# Designing a minibinder against EthR

The target is the HTH-type transcriptional regulator EthR from Ruegeria.

Target sequence: MADVADDKRQQAILDSAFRAFATYGFRKTSMDDIAQGAGMSRPAVYLHFKNKEAIVTKLTELYYAAKSVAVAAALTKPGSVSDVFKGAVQAQTEGMATILASPHGLEMLDTTKSMSSEIISRGEAELARLYAEWLSREDQAGRVRLQAEADETAKTITATLKGLKASAIGAEEYETRVAQFAALVGAGLEVR

Starting binder: MFLRFLLLNIFLAFKRSNSSRGGDDDDESSEEVIEEAREVIRQIFGDDEEVQKEFDEAVAEYQ

Predicted structure:
């Protein structure tokens, strides 16, 4: 466990890098740029991260960790199946439109895909596990009607949300398609 | 910025979800959303006073 001073320095590096990658792009951002933006020396940055690829991997890891915890919390809230599902999708997708609207957001997303594929695969699997557990629980309670196994349904949900991110032309289209998806699936899951 | 980005995303997700479920805009509803988000943030970052301070500042600036 890193001490408080190390956590603070690591966070400053991550903040500087995220801003720089989104604004100028991964390829044009150097470790010197990141150090300058974090208010740190270059050697101090290297104590925390070997290279900018390691920084991208950490950003990706933290992003998925935050989404998994937020989705898990959303799936425990009271409410109709449709409302709970919409809340979980909102928790999973919040903030992506902002990334898509940034000058180099698409480059940053493409970079994470190519450099952090293992972290992304694990994060997507965890999200699918959370939906699968919720679907199984609600099915046993008689509140959802499944047409396939809970884990297969969960994989469809997460694969579709991932696909909407990849296919969106812009932030507005992304938000529209996510809302349409959540409404269709939420309604389809409810026992009639 | 990245920390604040994540923290606000958590807050906004719960804020929008509660509004959809008939939650009101009043101060009590907002405090409940803030505390729900704070608990999620604790699960991610632990009991970190600087993270909680950053969350409080981010929420204050948003409003």
């Amino acid at each position: 466990m890193a001490d408080v001073a190390d956590d603070k320095r690591q966070q400053a590096i991550l903040d500087s890098a995220f801003r720089a990658f989104a604004t100028y792009g991964f390829r044009k951002t150097s470790m010197d740029d990141i150090a300058q933006g974090a208010g740190m020396s270059r050697p101090a940055v290297y104590l925390h991260f070997k290279n900018k690829e390691a920084i991208v991997t950490k950003l990706t890891e933290l992003y998925y960790a935050a989404k998994s915890v937020a989705v898990a919390a959303a799936l425990t809230k009271p409410g109709s199946v449709s409302d709970v599902f919409k809340g979980a999708v909102q928790a999973q997708t919040e903030g992506m439109a902002t990334i898509l609207a940034s000058p180099h957001g698409l480059e940053m997303l493409d970079t994470t895909k190519s450099m952090s594929s293992e972290i992304i695969s694990r994060g997507e699997a965890e999200l699918a596990r959370l939906y699968a557990e919720w679907l199984s629980r609600e099915d046993q309670a008689g509140r959802v009607r499944l047409q396939a196994e809970a884990d297969e349904t969960a994989k469809t949900i997460t694969a579709t949300l991932k696909g909407l991110k990849a296919s969106a032309i812009g932030a507005e289209e992304y938000e529209t398609r996510v809302a349409q998806f959540a409404a269709l699936v939420g309604a389809g899951l409810e026992v009639r | 910025m990245f920390l604040r980005f994540l923290l606000l995303n958590i807050f906004l997700a719960f804020k929008r979800s509660n509004s959809s479920r008939g939650g009101d805009d009043d101060d009590e509803s907002s405090e409940e959303v803030i505390e729900e988000a704070r608990e999620v943030i604790r699960q991610i970052f632990g009991d970190d006073e600087e993270v909680q301070k950053e969350f409080d500042e981010a929420v204050a600036e948003y409003q």

All structures and binding effects described here are predicted by computation, not measured.

## Design 1: Met1→Ile, Phe5→Gln, Ser17→Phe

The starting binder, the first template, has no reliable placement on EthR, so its Met1, Phe5 and Ser17 have no assignable contacts. Replacing them has a negative predicted effect. The placement stays uncertain, leaving no contacts to explain why.

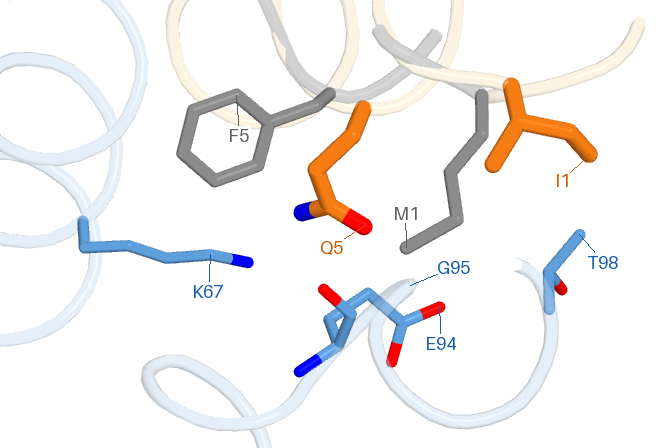
Phe5→Gln and Met1→Ile, with old side chains gray, new ones orange, and target Lys67, Glu94, Gly95 and Thr98 blue. The close-ups each come from a single predicted structure, whose polar contacts are dashed; the text follows the consensus of the predictions, so the two can differ.

## Design 2: Leu3→Phe, Ile44→Lys

Binder helix 1 receives an aromatic ring and helix 2 a positive charge, at positions without known partners. The score is essentially unchanged. No definite binding mode emerges, and the template stays.

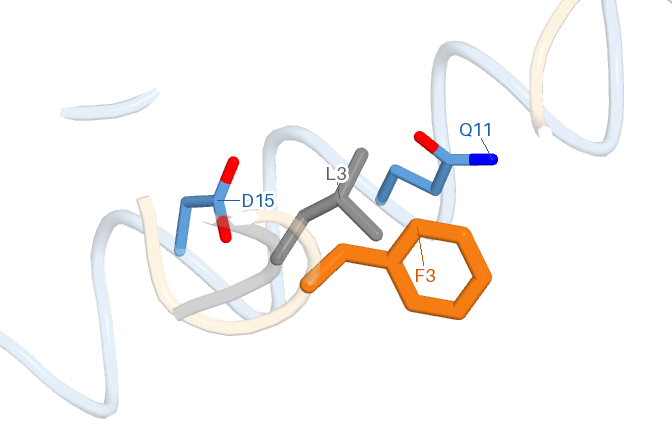
Leu3→Phe, with target Gln11 and Asp15.

## Design 3: Phe5→Trp, Asn9→Gln, Val40→Trp

Three helical side chains of the unplaced template grow larger. This design is inferior by the score, and the added bulk brings no dependable interface.

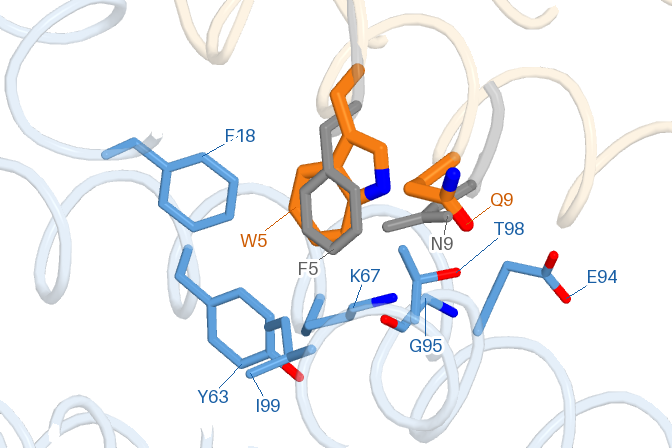
Phe5→Trp and Asn9→Gln, with target Phe18, Tyr63, Glu94 and Ile99.

## Design 4: Asn9→Lys, Glu36→Val, Ile44→Phe

On the same template, helix 1 gains a charge while helix 2 loses one and acquires a ring. The predicted effect is negative, with the docking too uncertain to interpret.

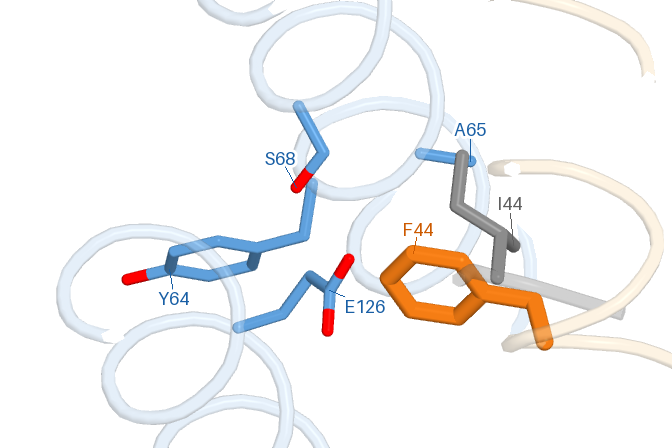
Ile44→Phe, with target Tyr64, Ala65, Ser68 and Glu126.

## Design 5: Phe5→Thr, Asn9→His

Binder Phe5 and Asn9, a helical turn apart and without established partners, become threonine and histidine. By the score, the pair is inferior to the template. Again there are no trustworthy contacts.

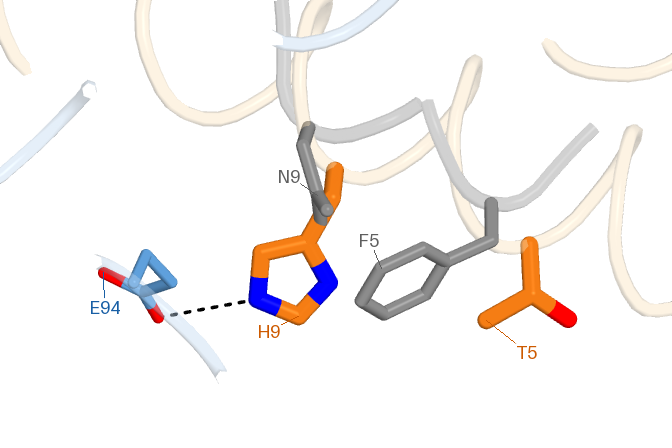
Phe5→Thr and Asn9→His, with target Glu94.

## Design 6: Phe2→Met, Asn18→Asp

Helix 1 of the starting binder trades a ring for a flexible chain and an amide for an acid. The predicted effect is negative, and the binding site remains unresolved.

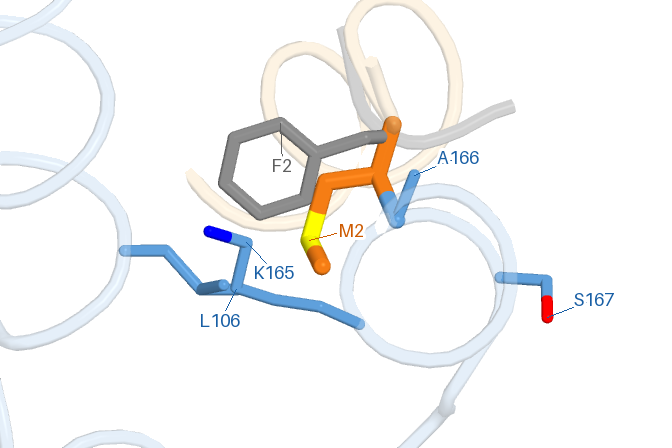
Phe2→Met, with target Leu106, Lys165, Ala166 and Ser167.

## Design 7: Met1→Ser, Glu50→Asp

The binder's first residue becomes small and polar, and an acid in helix 3 shortens. Neither old residue has a defined partner. The result is superior by the score and becomes the template.

The binder now docks convincingly: Ser1 rests against target Asp15, and Asp50 forms a salt bridge with target Lys8. Serine may suit an acidic neighbour better than methionine does, and the shorter acid may pair more neatly, but their contributions cannot be separated.

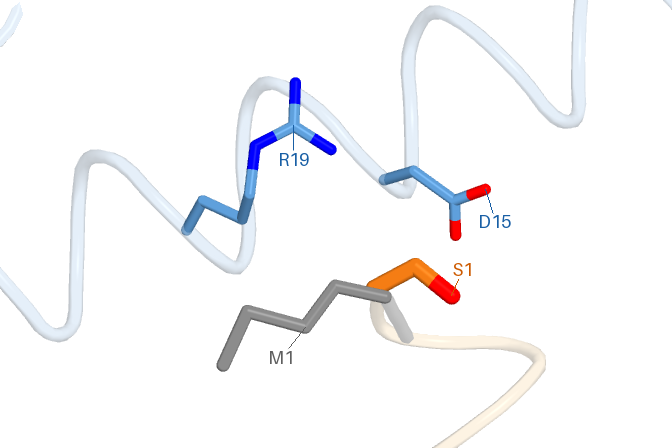
Met1→Ser, with target Asp15 and Arg19.

## Design 8: Leu12→Lys, Val40→Leu

In the template, Leu12 lies against target Glu94, and Val40 against target Val69 and Ala70. These replacements have a negative predicted effect and are dropped.

Lys12 touches Glu94 without forming a salt bridge, and Leu40 meets target Val69 and Ala73. Binder Leu6 and Phe14 gain contacts, while Ala13 and Arg16 lose packing against target Gln90 and Glu94, respectively. Those losses may outweigh the gains.

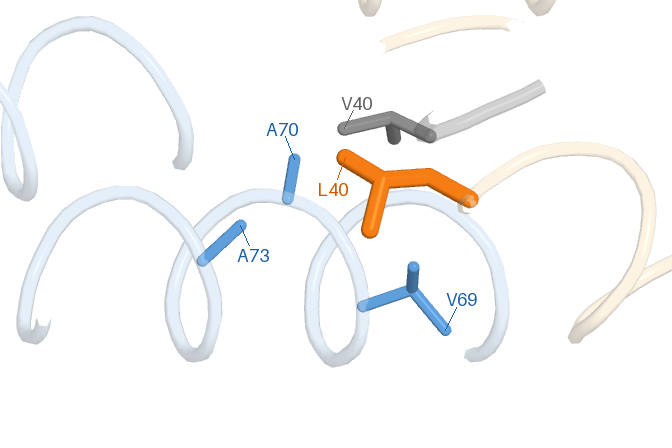
Val40→Leu, with target Val69, Ala70 and Ala73.

## Design 9: Arg21→Ala, Ile44→Val

Binder Arg21 hydrogen-bonds to the backbone of target Pro78 and touches Asp83, while binder Ile44 covers target Ala66 and Val69. Trimming both has a positive predicted effect, giving a new template.

Ala21 makes no lasting contact, and Val44 keeps both partners. Binder Leu6 now reaches target Leu62, and Phe14 reaches target Ala73. The smaller residues perhaps let helix 1 settle onto this nonpolar surface.

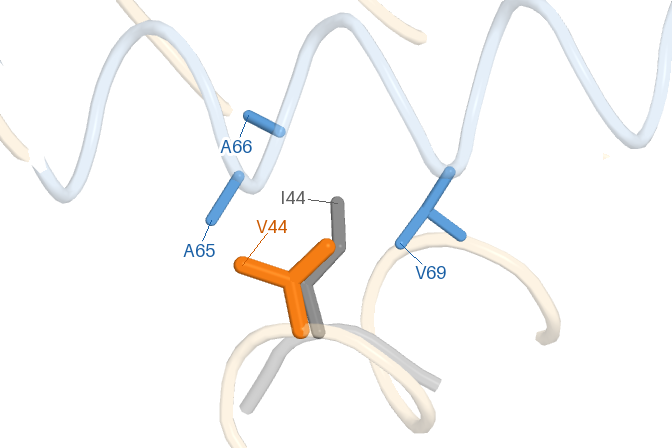
Ile44→Val, with target Ala65, Ala66 and Val69.

## Design 10: Phe14→Val, Tyr62→Leu

Binder Phe14 sits on target Ala73 and Ala74, whereas binder Tyr62 has no persistent target partner. The design scores level with the template and is not adopted.

Neither new residue engages EthR steadily. Binder Ile10 and Val44 pick up target Ala66 and Ala65, while Ala13 and Arg16 lose packing around target Gln90 and Glu94. The changes plausibly cancel.

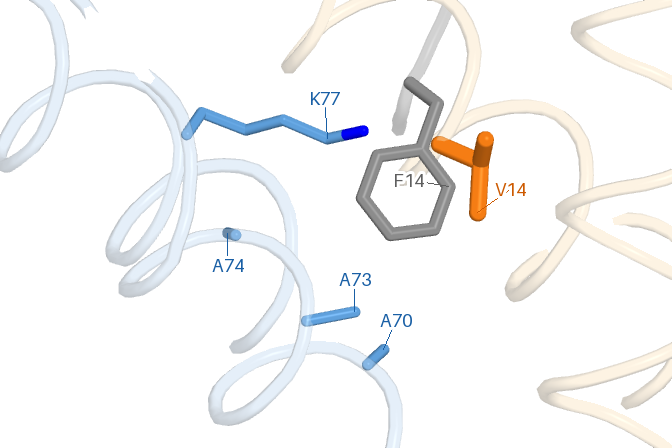
Phe14→Val, with target Ala70, Ala73, Ala74 and Lys77.

## Design 11: Phe2→Tyr, Leu12→Lys

Binder Phe2 nestles among target Asp15, Phe18, Leu59 and Leu62, its backbone hydrogen-bonded to Asp15. Binder Leu12 touches target Glu94. The predicted effect is neutral, so the template stands.

Tyr2 adds a hydrogen bond to the Leu59 backbone but gives up packing against Asp15, and Lys12 simply retains the Glu94 contact. The new bond may only repay the cost of taking a hydroxyl out of water.

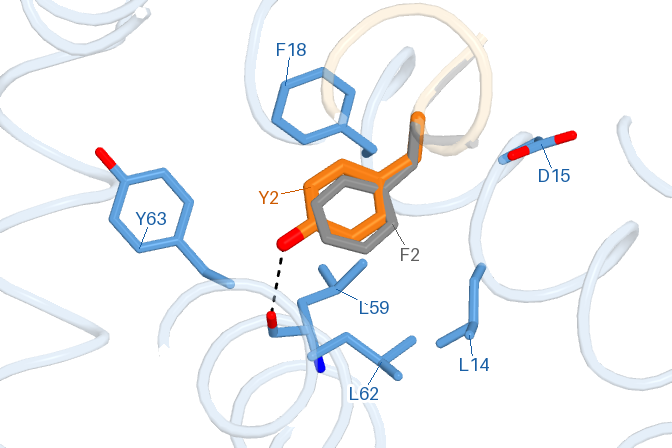
Phe2→Tyr, with target Asp15, Phe18, Leu59 and Leu62.

## Design 12: Phe2→Tyr, Val40→Leu

The same replacement of Phe2 accompanies enlargement of binder Val40, which contacts target Val69 and Ala70. This combination proves inferior by the score.

Tyr2 again bonds to target Leu59 but loses Leu62, and Leu40 exchanges Ala70 for Ala73. Binder Val44 gains target Ala65, while Ala13 leaves target Gln90, as in design 8. Leucine may shift the binder unfavorably in these backgrounds.

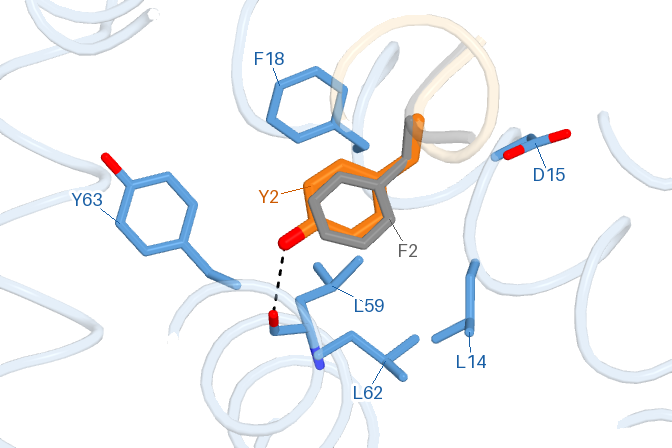
Phe2→Tyr, with target Leu14, Phe18, Leu59 and Leu62.

## Design 13: Ala13→Ser, Phe14→Val, Val40→Leu

Binder Ala13 touches target Gln90, Ala91 and Glu94. Binder Phe14 and Val40 together cover target Val69, Ala70, Ala73 and Ala74. The predicted effect is strongly positive, and all three replacements enter the template.

Ser13 keeps only Ala91, Val14 has no stable contact, and Leu40 spans Val69 and Ala73. Binder Ile10 gains target Ala66, Val44 moves from Ala66 to Ala65, and Arg16 loses its packing against target Glu94. Binder Asp48 also approaches the like-charged target Asp7.

Since Phe14 and Leu40 both reach Ala73, removing the ring may make room for leucine. That would fit designs 8, 10 and 12, but Ser13 is never tested separately and could also matter.

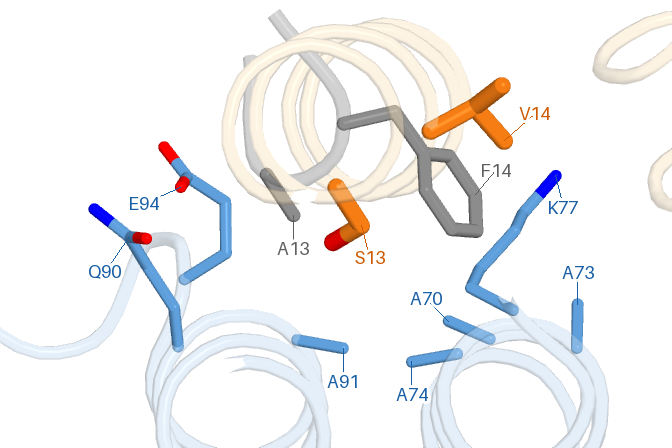
Ala13→Ser and Phe14→Val, with target Ala73, Ala74, Gln90, Ala91 and Glu94.

## Design 14: Phe2→Tyr, Leu12→Lys, Phe45→Tyr

Binder Phe2 and Leu12 have their earlier partners, and Phe45 only grazes target Leu62. The score marks this design as inferior, and it is set aside.

Tyr2 adds its bond to target Leu59, Lys12 stays on target Glu94, and Tyr45 has no regular partner. Binder Asn9 loses its hydrogen bond to the Glu94 backbone, a possible cause. The neutral design 11 casts suspicion on Tyr45, although the template has since changed.

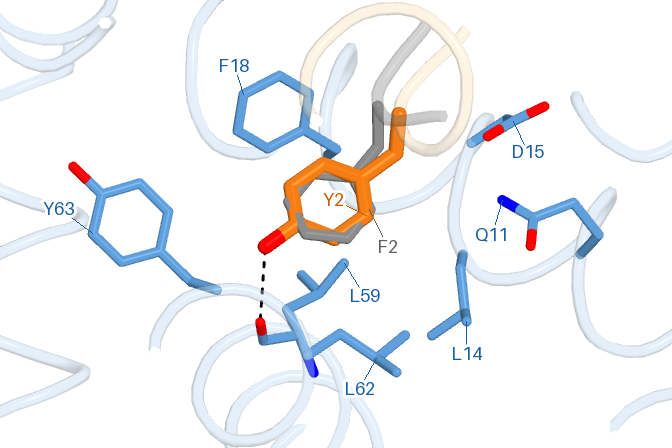
Phe2→Tyr, with target Gln11, Asp15, Phe18, Leu59 and Leu62.

## Design 15: Phe2→Asp, Asn9→Tyr, Ile10→Thr

Binder Phe2 occupies its largely hydrophobic site, Asn9 bonds to target Glu94, and Ile10 contacts target Ala66. The predicted effect is strongly negative.

Reliable docking disappears. Aspartate probably suits neither the nonpolar site nor nearby target Asp15, though the other replacements may share responsibility.

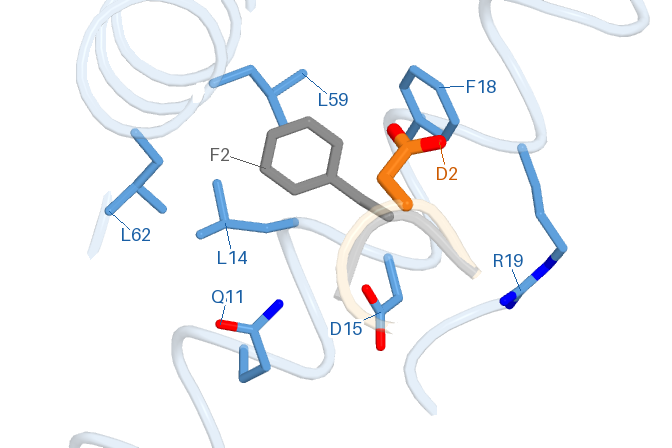
Phe2→Asp, with target Asp15, Phe18, Leu59 and Leu62.

## What the predictions favor

Design 13 is the best overall, far superior to the start by the score. It carries Met1→Ser, Ala13→Ser, Phe14→Val, Arg21→Ala, Val40→Leu, Ile44→Val and Glu50→Asp.

Final binder: SFLRFLLLNIFLSVKRSNSSAGGDDDDESSEEVIEEARELIRQVFGDDEDVQKEFDEAVAEYQ

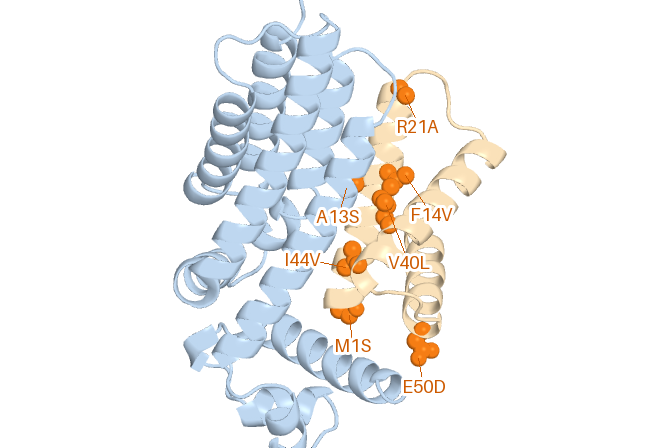
The final complex, with the target pale blue, the binder pale orange, and side chains that differ from the start as orange spheres.

The predictions favor a hydrophobic face on binder helix 1. Phe2 meets target Phe18, Leu59 and Leu62, while Phe5 meets target Phe18, Tyr63, Gly95, Thr98 and Ile99. Binder Leu6 and Ile10 extend this face. On helix 2, aliphatic Leu40 and Val44 cover target Ala65, Val69 and Ala73, with leucine favored only alongside binder Ser13 and Val14.

Polar residues border this modelled core. Binder Ser1 and the adjoining backbone meet target Asp15. Asn9 and Arg16 hold target Glu94 through a hydrogen bond and a salt bridge, Asn18 and Glu36 do likewise with target Lys77, and Asp50 pairs with target Lys8.

The predictions disfavor Leu40 with Ala13 and bulky Phe14 retained, and especially an acid at position 2 combined with Tyr9 and Thr10. Tyr2 and Lys12 show no predicted advantage. Every design changes several residues, so these preferences apply most safely to the combinations tested.